# Fitting a helical minibinder to an ABM domain-containing protein

The site on this target, an ABM domain-containing protein, posed a problem of mixed chemistry. Its strands, helices and a proline-bearing loop placed hydrophobic side chains beside charged groups and exposed backbone. A binder had to cover the greasy surfaces while compensating any polar group that it cut off from water.

Target sequence: MLNVIATLTVKPECTDDFEAAVATARAAFLADEGCLRYDLQRVAKSEGDYVFIEAYDSKDALRRHGAMDEFAAMGQATKTFVTGPPVVTVMTPVGDQVDLAG

Starting binder, 81 residues: MEEQIEEIEKAVDEIAKSKGKATWFQLSYYKAFFIFVSSEEGLSEEDAEEIKKEAIRLLRKLKKKKNDPDIDEFIEEIREE

In silico complex, binder last:
Amino acid sequence: MLNVIATLTVKPECTDDFEAAVATARAAFLADEGCLRYDLQRVAKSEGDYVFIEAYDSKDALRRHGAMDEFAAMGQATKTFVTGPPVVTVMTPVGDQVDLAG
Amino acid sequence: MEEQIEEIEKAVDEIAKSKGKATWFQLSYYKAFFIFVSSEEGLSEEDAEEIKKEAIRLLRKLKKKKNDPDIDEFIEEIREE
């Protein structure tokens, strides 16, 4: 299992449009069984700082996510909303993890 | 090492098949993926360097097909890793 965080900043006037574009794409991402989590977070007390919290069951699932047409489409739809490219970090779990029921 | 190179080849091939230009999001995710794959336990420094060289070679090939200037920046980031 791989965990991913992606951080970026959105222009304050574009946050509603950014959030809507992500929500539209999220349904497609979660249709892949290997995409276990794709959740957008707003940093507390920020006006445009966001973190994606993601989980994939394998390297193959992460690779497939990066190649999805829907992911590219989200990137195109949001390019003018963001101030720069996201910073992405891939992580593996250490020790026991909490099993969160949705 | 062969498994890591195969994973990189699959990633580049999948980008090449997608329609349109690679996005900042796609390239940022593939950068993180390449770093993760080249940093797996058991790889020597020489193996990691060979994986990096192969990634750069494949990305230059992709650039010819997609003509995307963001790929140039991605290649440079990998070289300086």
């Amino acid at each position: 299992m791989l965990n991913v965080i992606a951080t970026l900043t959105v222009k304050p006037e574009c946050t509603d449009d950014f959030e809507a574009a992500v929500a539209t794409a999220r349904a497609a991402f979660l249709a892949d069984e290997g995409c276990l989590r794709y959740d957008l977070q707003r940093v507390a007390k920020s006006e445009g700082d966001y973190v994606f919290i993601e989980a994939y069951d394998s390297k193959d699932a992460l690779r497939r996510h990066g190649a999805m047409d829907e992911f590219a489409a989200m990137g195109q739809a949001t390019k003018t909303f963001v101030t720069g490219p996201p910073v992405v970090t891939v992580m593996t779990p250490v020790g026991d993890q909490v099993d969160l029921a949705g | 090492m062969e498994e890591q190179i195969e994973e990189i080849e699959k990633a580049v091939d999948e980008i090449a098949k997608s329609k349109g230009k690679a996005t900042w999001f796609q390239l940022s995710y593939y950068k993180a993926f390449f770093i993760f794959v080249s940093s797996e336990e058991g790889l020597s420094e020489e193996d990691a360097e060979e994986i990096k060289k192969e990634a750069i070679r494949l990305l230059r090939k992709l650039k010819k097909k997609k003509n995307d200037p963001d790929i140039d920046e991605f290649i440079e980031e990998i070289r300086e890793e």

All structures and outcomes here were computed rather than measured, so every effect on binding should be read as a prediction.

The starting design, which served as the first lead, laid helix 2 across the site, with Trp24, Phe25, Tyr29, Phe33 and Phe36 supplying much of the packing. Helix 1 ran past the target's Arg63. Each mutant carried a single edit and was compared with the current lead, the best design up to that point.

## The proline loop and the rim

Assuming the binder acquired the edit serine 28 to tyrosine, the complex was predicted to be about as stable as before. Ser28, in helix 2, had packed against target Pro86 and hydrogen-bonded to its backbone. Tyrosine gave up that bond but lay against both Pro85 and Pro86, while binder Lys21 lost its backbone hydrogen bond to target Gln76. Broader packing may have offset the lost bonds. Serine stayed.

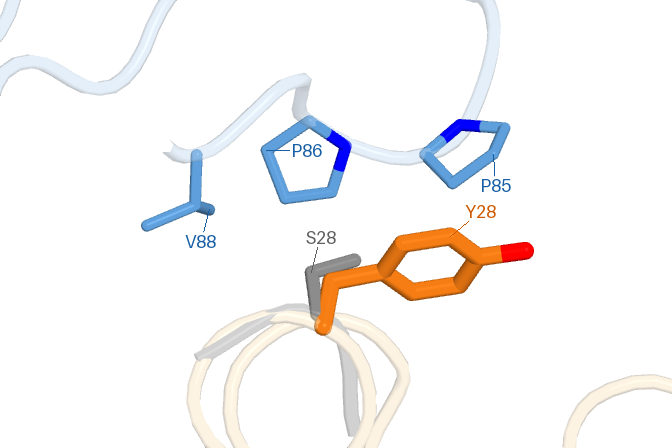
Serine 28 to tyrosine, with the old side chain in gray, the new one in orange, and target Pro85, Pro86 and Val88 in blue. Dashes in these pictures mark polar contacts in a single prediction; the text goes by what most predictions agree on, which may be fewer bonds.

With glutamate 14 to threonine in place, the binder roughly matched the current lead in predicted binding. In helix 1, Glu14 had touched target Ala67 and formed a salt bridge with Arg63. The shorter, neutral threonine reached only Ala67, and binder Ala11 also left Arg63. The bridge apparently contributed little, as is common for ion pairs near water. The edit was not kept.

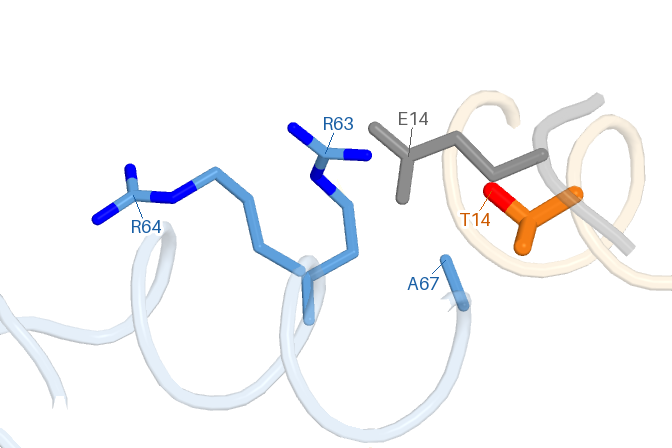
Glutamate 14 to threonine, beside target Arg63, Arg64 and Ala67.

For lysine 19 to histidine, the computed call was that binding stayed flat. This loop lysine had only grazed target Asp69, and histidine found no lasting partner. Binder Ala11 again parted from target Arg63 at no evident cost, and the lead was unchanged.

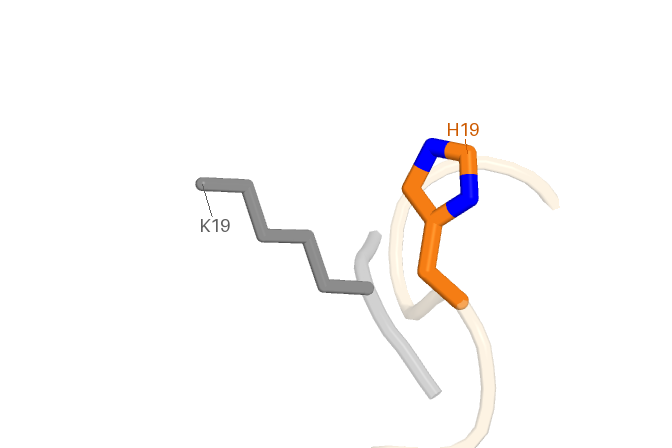
Lysine 19 to histidine, with the old binder superimposed on the new pose.

With aspartate 70 to glutamine, the binder was expected to grip the target about the same. Asp70, in helix 4, had brushed target Lys79, probably too lightly for the opposite charges to matter. Glutamine made no persistent contact, and the bond from binder Lys21 to target Gln76 disappeared. Aspartate was retained.

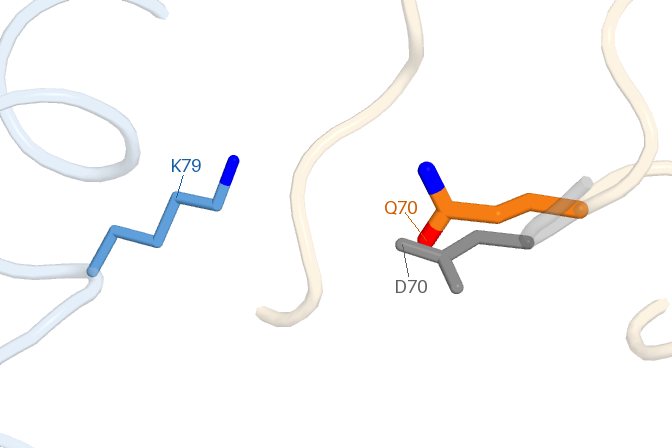
Aspartate 70 to glutamine, near target Lys79.

## Helix 2 and its flanking loops

Once the binder acquired tyrosine 30 to aspartate, the complex was predicted to be far less stable. Tyr30 had rested on target Gly66 and hydrogen-bonded to the backbone of Arg63 and Ala67. The mutant could not be placed reliably on the target and was dropped. Aspartate plausibly lacked the reach of the ring, and its carboxylate could not donate a hydrogen bond as the hydroxyl could.

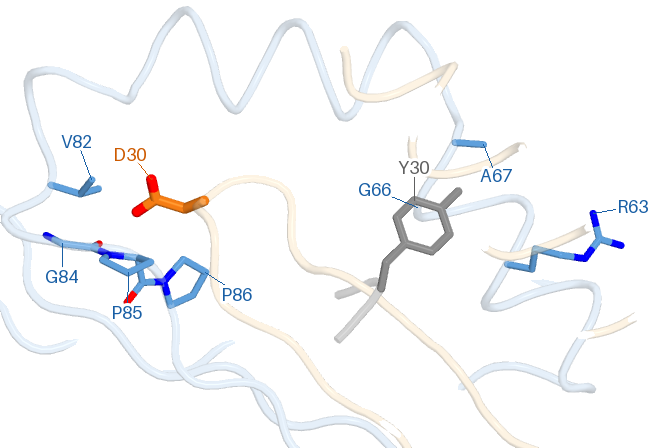
Tyrosine 30 to aspartate, overlaid on the earlier pose, with target residues including Arg63, Gly66 and Ala67.

Carrying lysine 19 to phenylalanine, the binder underperformed the current lead in the predictions and was set aside. Lysine's glancing contact with target Asp69 gave way to an uncertain binding arrangement. Since histidine had shed the same contact harmlessly, the contacts did not explain this decline.

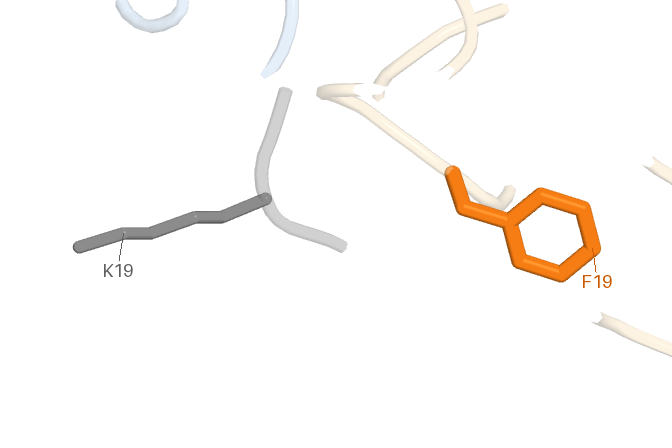
Lysine 19 to phenylalanine, overlaid on the earlier pose, with no target residue close enough to draw.

The prediction for glutamate 41 to aspartate was essentially unchanged binding. Neither residue engaged the target steadily from this loop after helix 2, and the edit shortened the side chain while preserving its charge. It was not carried forward.

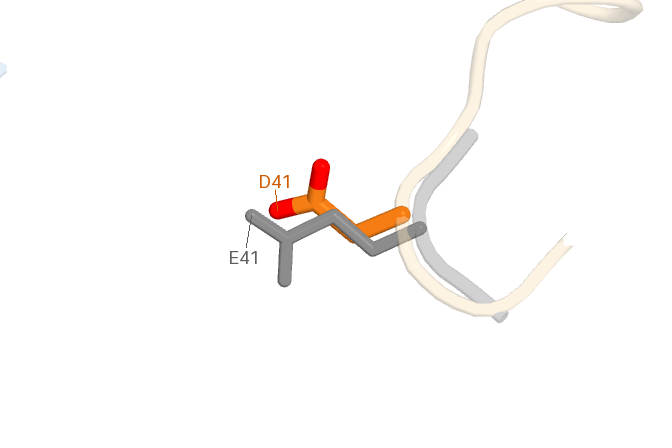
Glutamate 41 to aspartate, with no target residue within drawing range.

With alanine 32 to glycine, the modelled grip on the target was far worse. The methyl group of Ala32 had sat against target Val88, and without it no dependable pose emerged. Glycine may have both left a gap over the strand and loosened helix 2. Alanine remained.

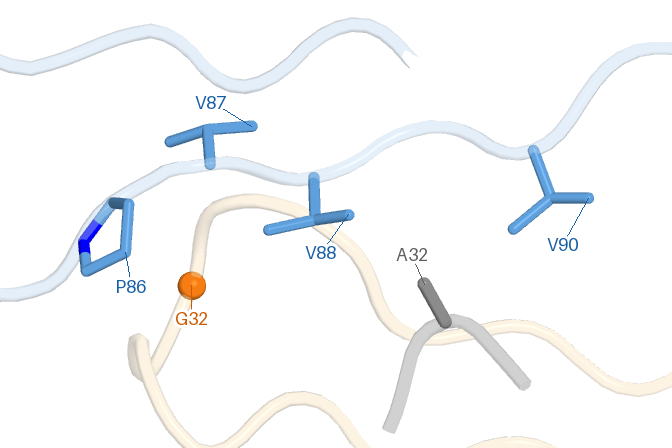
Alanine 32 to glycine, overlaid on the earlier pose, with target Pro86, Val87, Val88 and Val90.

Assuming the binder instead acquired alanine 32 to isoleucine, the complex was expected to be less stable. Isoleucine reached target Val90 as well as Val88, but binder Ser28 and Lys21 lost their hydrogen bonds to the target, and binder Glu7 switched its salt bridge from Arg63 to Lys59. The branched side chain may have nudged the binder out of position, and it was rejected. Together, the mutants at this position suggested a space suited to a methyl group.

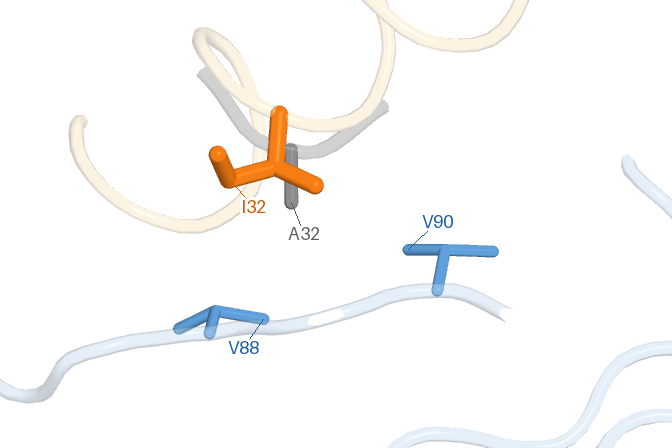
Alanine 32 to isoleucine, facing target Val88 and Val90.

With glutamine 26 to isoleucine in place, predicted binding fell far below that of the current lead. Gln26 had lain against target Phe71 and Ala72 while hydrogen-bonding to the backbone of Gly66. The mutant's placement was uncertain, but isoleucine had no amide to offer, and its branching may have fitted poorly against the target helix. Glutamine stayed.

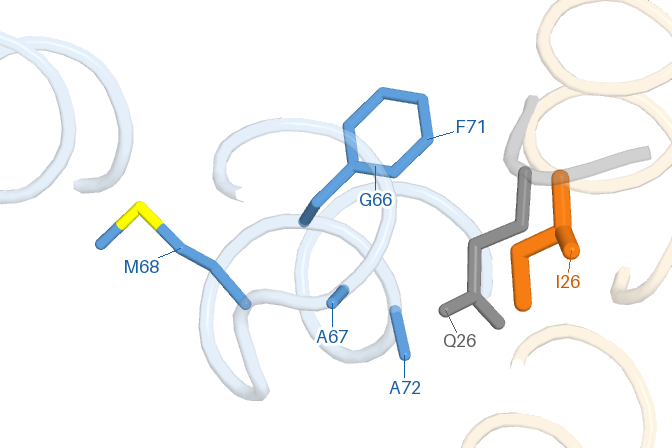
Glutamine 26 to isoleucine, with target Gly66, Ala67, Met68, Phe71 and Ala72.

## The loop before helix 2, and helix 3

For lysine 21 to tryptophan, the computed call was that binding went sharply down. Lys21 had bonded to target Gln76 through its backbone, whereas the mutant had no trustworthy pose and was discarded. Other mutants had lost that bond without penalty, so a likelier cause was that the bulky indole disturbed the loop.

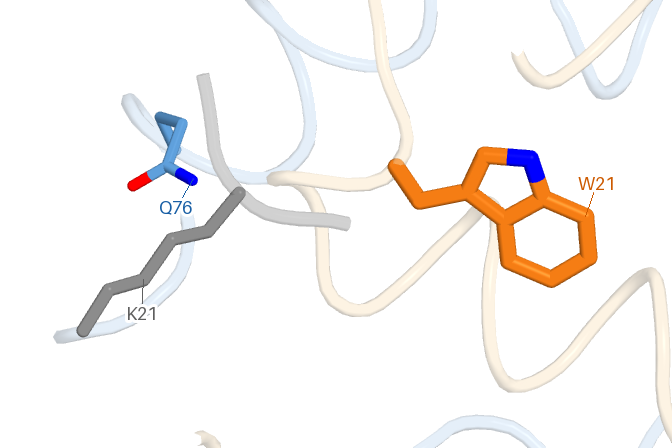
Lysine 21 to tryptophan, overlaid on the earlier pose, near target Gln76.

With lysine 53 to glutamate, the binder was predicted to hold the target about as well as before. This helix 3 position had no regular contact with the target in either form, which probably explained why reversing its charge mattered so little. The lead stood.

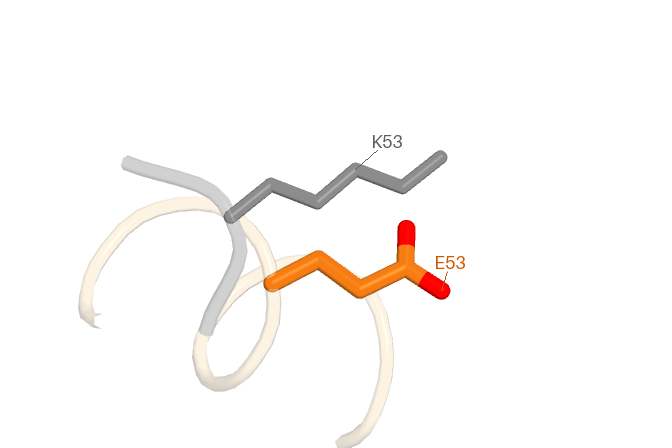
Lysine 53 to glutamate, with no target residue near enough to show.

Given threonine 23 to tryptophan, the computed stability of the complex was about the same. Thr23 had nestled against target Ala72, Gly75 and Gln76, while tryptophan maintained none of these contacts. That loop packing seemed dispensable, but the edit brought no advantage and was left behind.

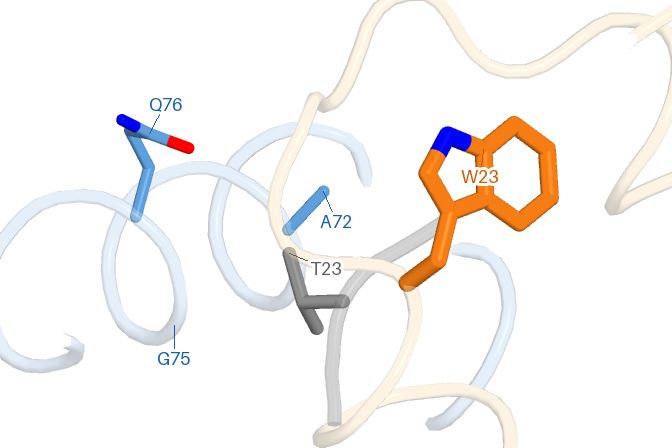
Threonine 23 to tryptophan, with target Ala72, Gly75 and Gln76.

With lysine 21 to glutamate in place, the binder was modelled as level with the current lead. Glutamate preserved the backbone bond to target Gln76 and added a salt bridge to Lys79. A flexible, polar side chain of either charge thus appeared acceptable, although the new ion pair may have barely repaid the cost of displacing water. Lysine was retained.

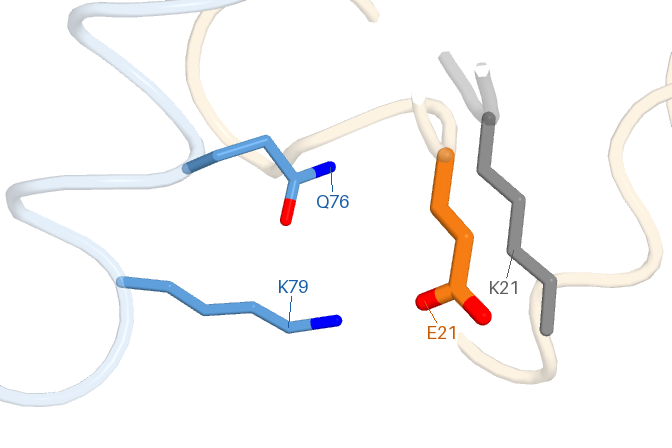
Lysine 21 to glutamate, beside target Gln76 and Lys79.

## The target's strands and their borders

The call for serine 28 to arginine was that predicted binding stayed flat. Like tyrosine, arginine traded the hydrogen bond to target Pro86 for packing across Pro85 and Pro86. Binder Ala11 lost its contact with target Arg63, and binder Lys21 its bond to Gln76. The long side chain may have compensated by covering the proline rings, but the edit was not adopted.

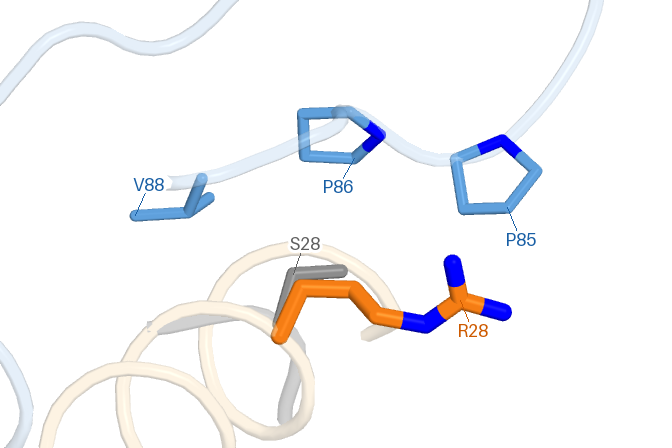
Serine 28 to arginine, with target Pro85, Pro86 and Val88.

With phenylalanine 25 to arginine, the binder was predicted to grip the target far better. Phe25, early in helix 2, had occupied a pocket formed by target Leu8, Phe52, Phe71, Met74, Gly75, Val82 and Pro86. Arginine still pressed against Phe52, Phe71 and Met74, and it added a hydrogen bond to Tyr38 on a target strand. Elsewhere, binder Phe74 met target Pro85, binder Ala11 left Arg63, and binder Tyr30 lost its Gly66 packing and Ala67 bond.

The pocket's greasy lining apparently told only part of the story. Arginine could lay its hydrocarbon stem along nonpolar walls while delivering a hydrogen-bond donor to the tyrosine hydroxyl. The aromatic rings and nearby target Glu54 may also have stabilized its positive charge. This mutant became the current lead.

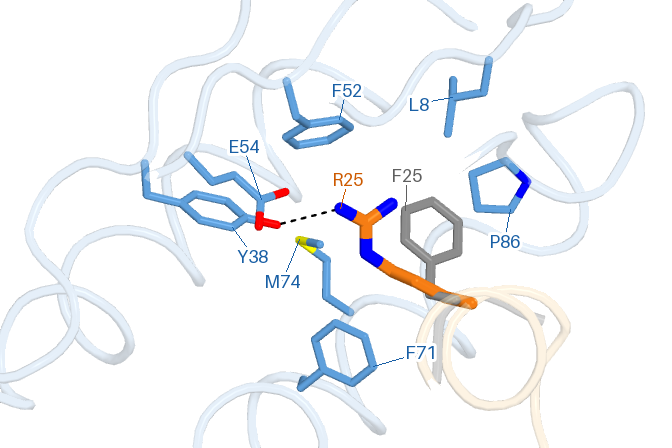
Phenylalanine 25 to arginine, among target Leu8, Tyr38, Phe52, Glu54, Phe71, Met74 and Pro86.

Assuming this lead acquired phenylalanine 36 to valine, the complex was expected to be more stable. Near the far end of helix 2, Phe36 had touched target Leu2, Val90 and Thr92, and valine retained Leu2 and Val90. Target Leu62 now met binder Tyr29 instead of Phe33, while binder Gln26 left target Ala72. A smaller hydrophobic group may have let the helix settle more comfortably on the strands. The edit joined Arg25 in the current lead.

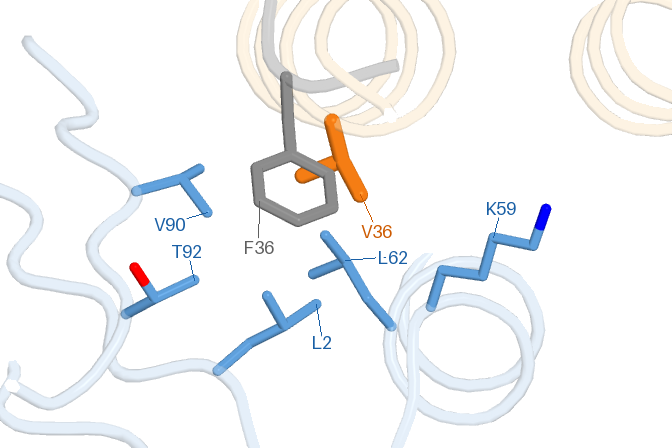
Phenylalanine 36 to valine, with target Leu2, Lys59, Leu62, Val90 and Thr92.

With lysine 21 to proline in place, the binder fell far short of the current lead in predicted binding. Lys21 by then only skimmed target Gln76, and proline had no stable contact. Binder Thr23 and Trp24 lost target Gly75 and Thr83, respectively, while binder Glu14 moved from Ala67 to Arg63. New contacts from binder Gln26 to Ala72 and Ala32 to Val90 did not rescue it. Proline's constrained backbone probably reshaped the approach to helix 2, and the edit was rejected.

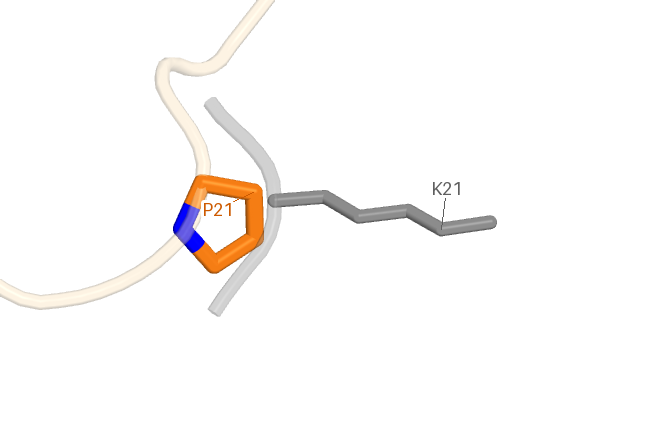
Lysine 21 to proline, with no target residue close enough to appear.

For serine 28 to asparagine, the computed call was that binding dropped steeply. Asparagine kept the hydrogen bond to the backbone of target Pro86 but leaned on Val88 instead of the proline. Binder Arg25 gained contact with target Gly75 and a hydrogen bond to Thr78, and binder Glu14 shifted from Ala67 to Arg63. Binder Glu7 and Thr23 stopped packing against target Lys59 and Gly75, respectively.

Holding the same bond with a longer side chain may have displaced the helix. Size alone was a poor explanation, since tyrosine and arginine had been tolerated, although both had released the bond and were tested on an earlier lead. Serine stayed.

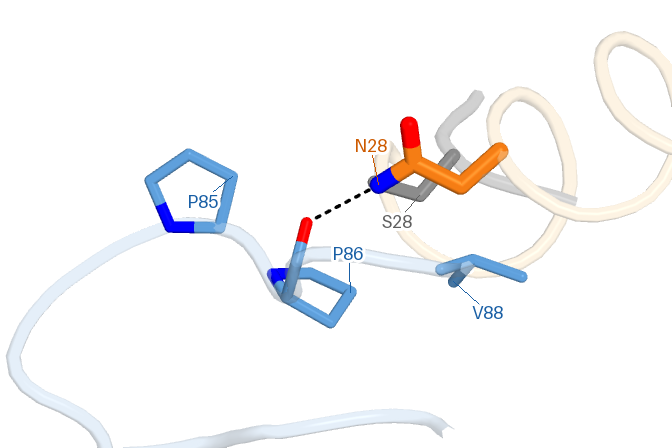
Serine 28 to asparagine, beside target Pro85, Pro86 and Val88.

## The whole interface

The best design combined phenylalanine 25 to arginine with phenylalanine 36 to valine. It was predicted to bind far better than the starting design, and its interface was modelled with confidence.

Final sequence: MEEQIEEIEKAVDEIAKSKGKATWRQLSYYKAFFIVVSSEEGLSEEDAEEIKKEAIRLLRKLKKKKNDPDIDEFIEEIREE

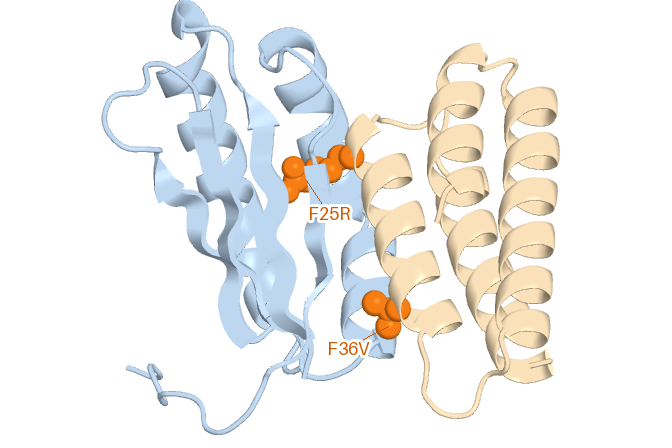
The final complex, with the target in pale blue, the binder in pale orange, and the edited side chains Arg25 and Val36 as orange spheres.

The predictions favored an interface carried by helix 2. At binder position 25 they preferred arginine, which could pack among target Phe52, Phe71 and Met74 while bonding to Tyr38. Over the strands they preferred compact hydrophobic residues: valine at 36 against target Leu2 and Val90, and alanine at 32 against Val88. Serine at 28 suited the backbone of target Pro86, and glutamine at 26 was preferred to isoleucine beside Phe71.

Other binder residues contributed contacts but were never varied. Trp24 covered the target loop from Val82 to Pro85, Tyr29 bonded to Glu54, Phe33 lay against Lys59 and Arg63, and Glu7 and Glu40 paired with Lys59.

The predictions disfavored glycine or isoleucine at 32, tryptophan or proline at 21, phenylalanine at 19 and, in the leads where they were tested, aspartate at 30 and asparagine at 28. Adding or removing a salt bridge at the rim made little difference. What the models rewarded was a side chain that served both the polar and nonpolar parts of the pocket, on a helix whose other residues were sized to fit the strands.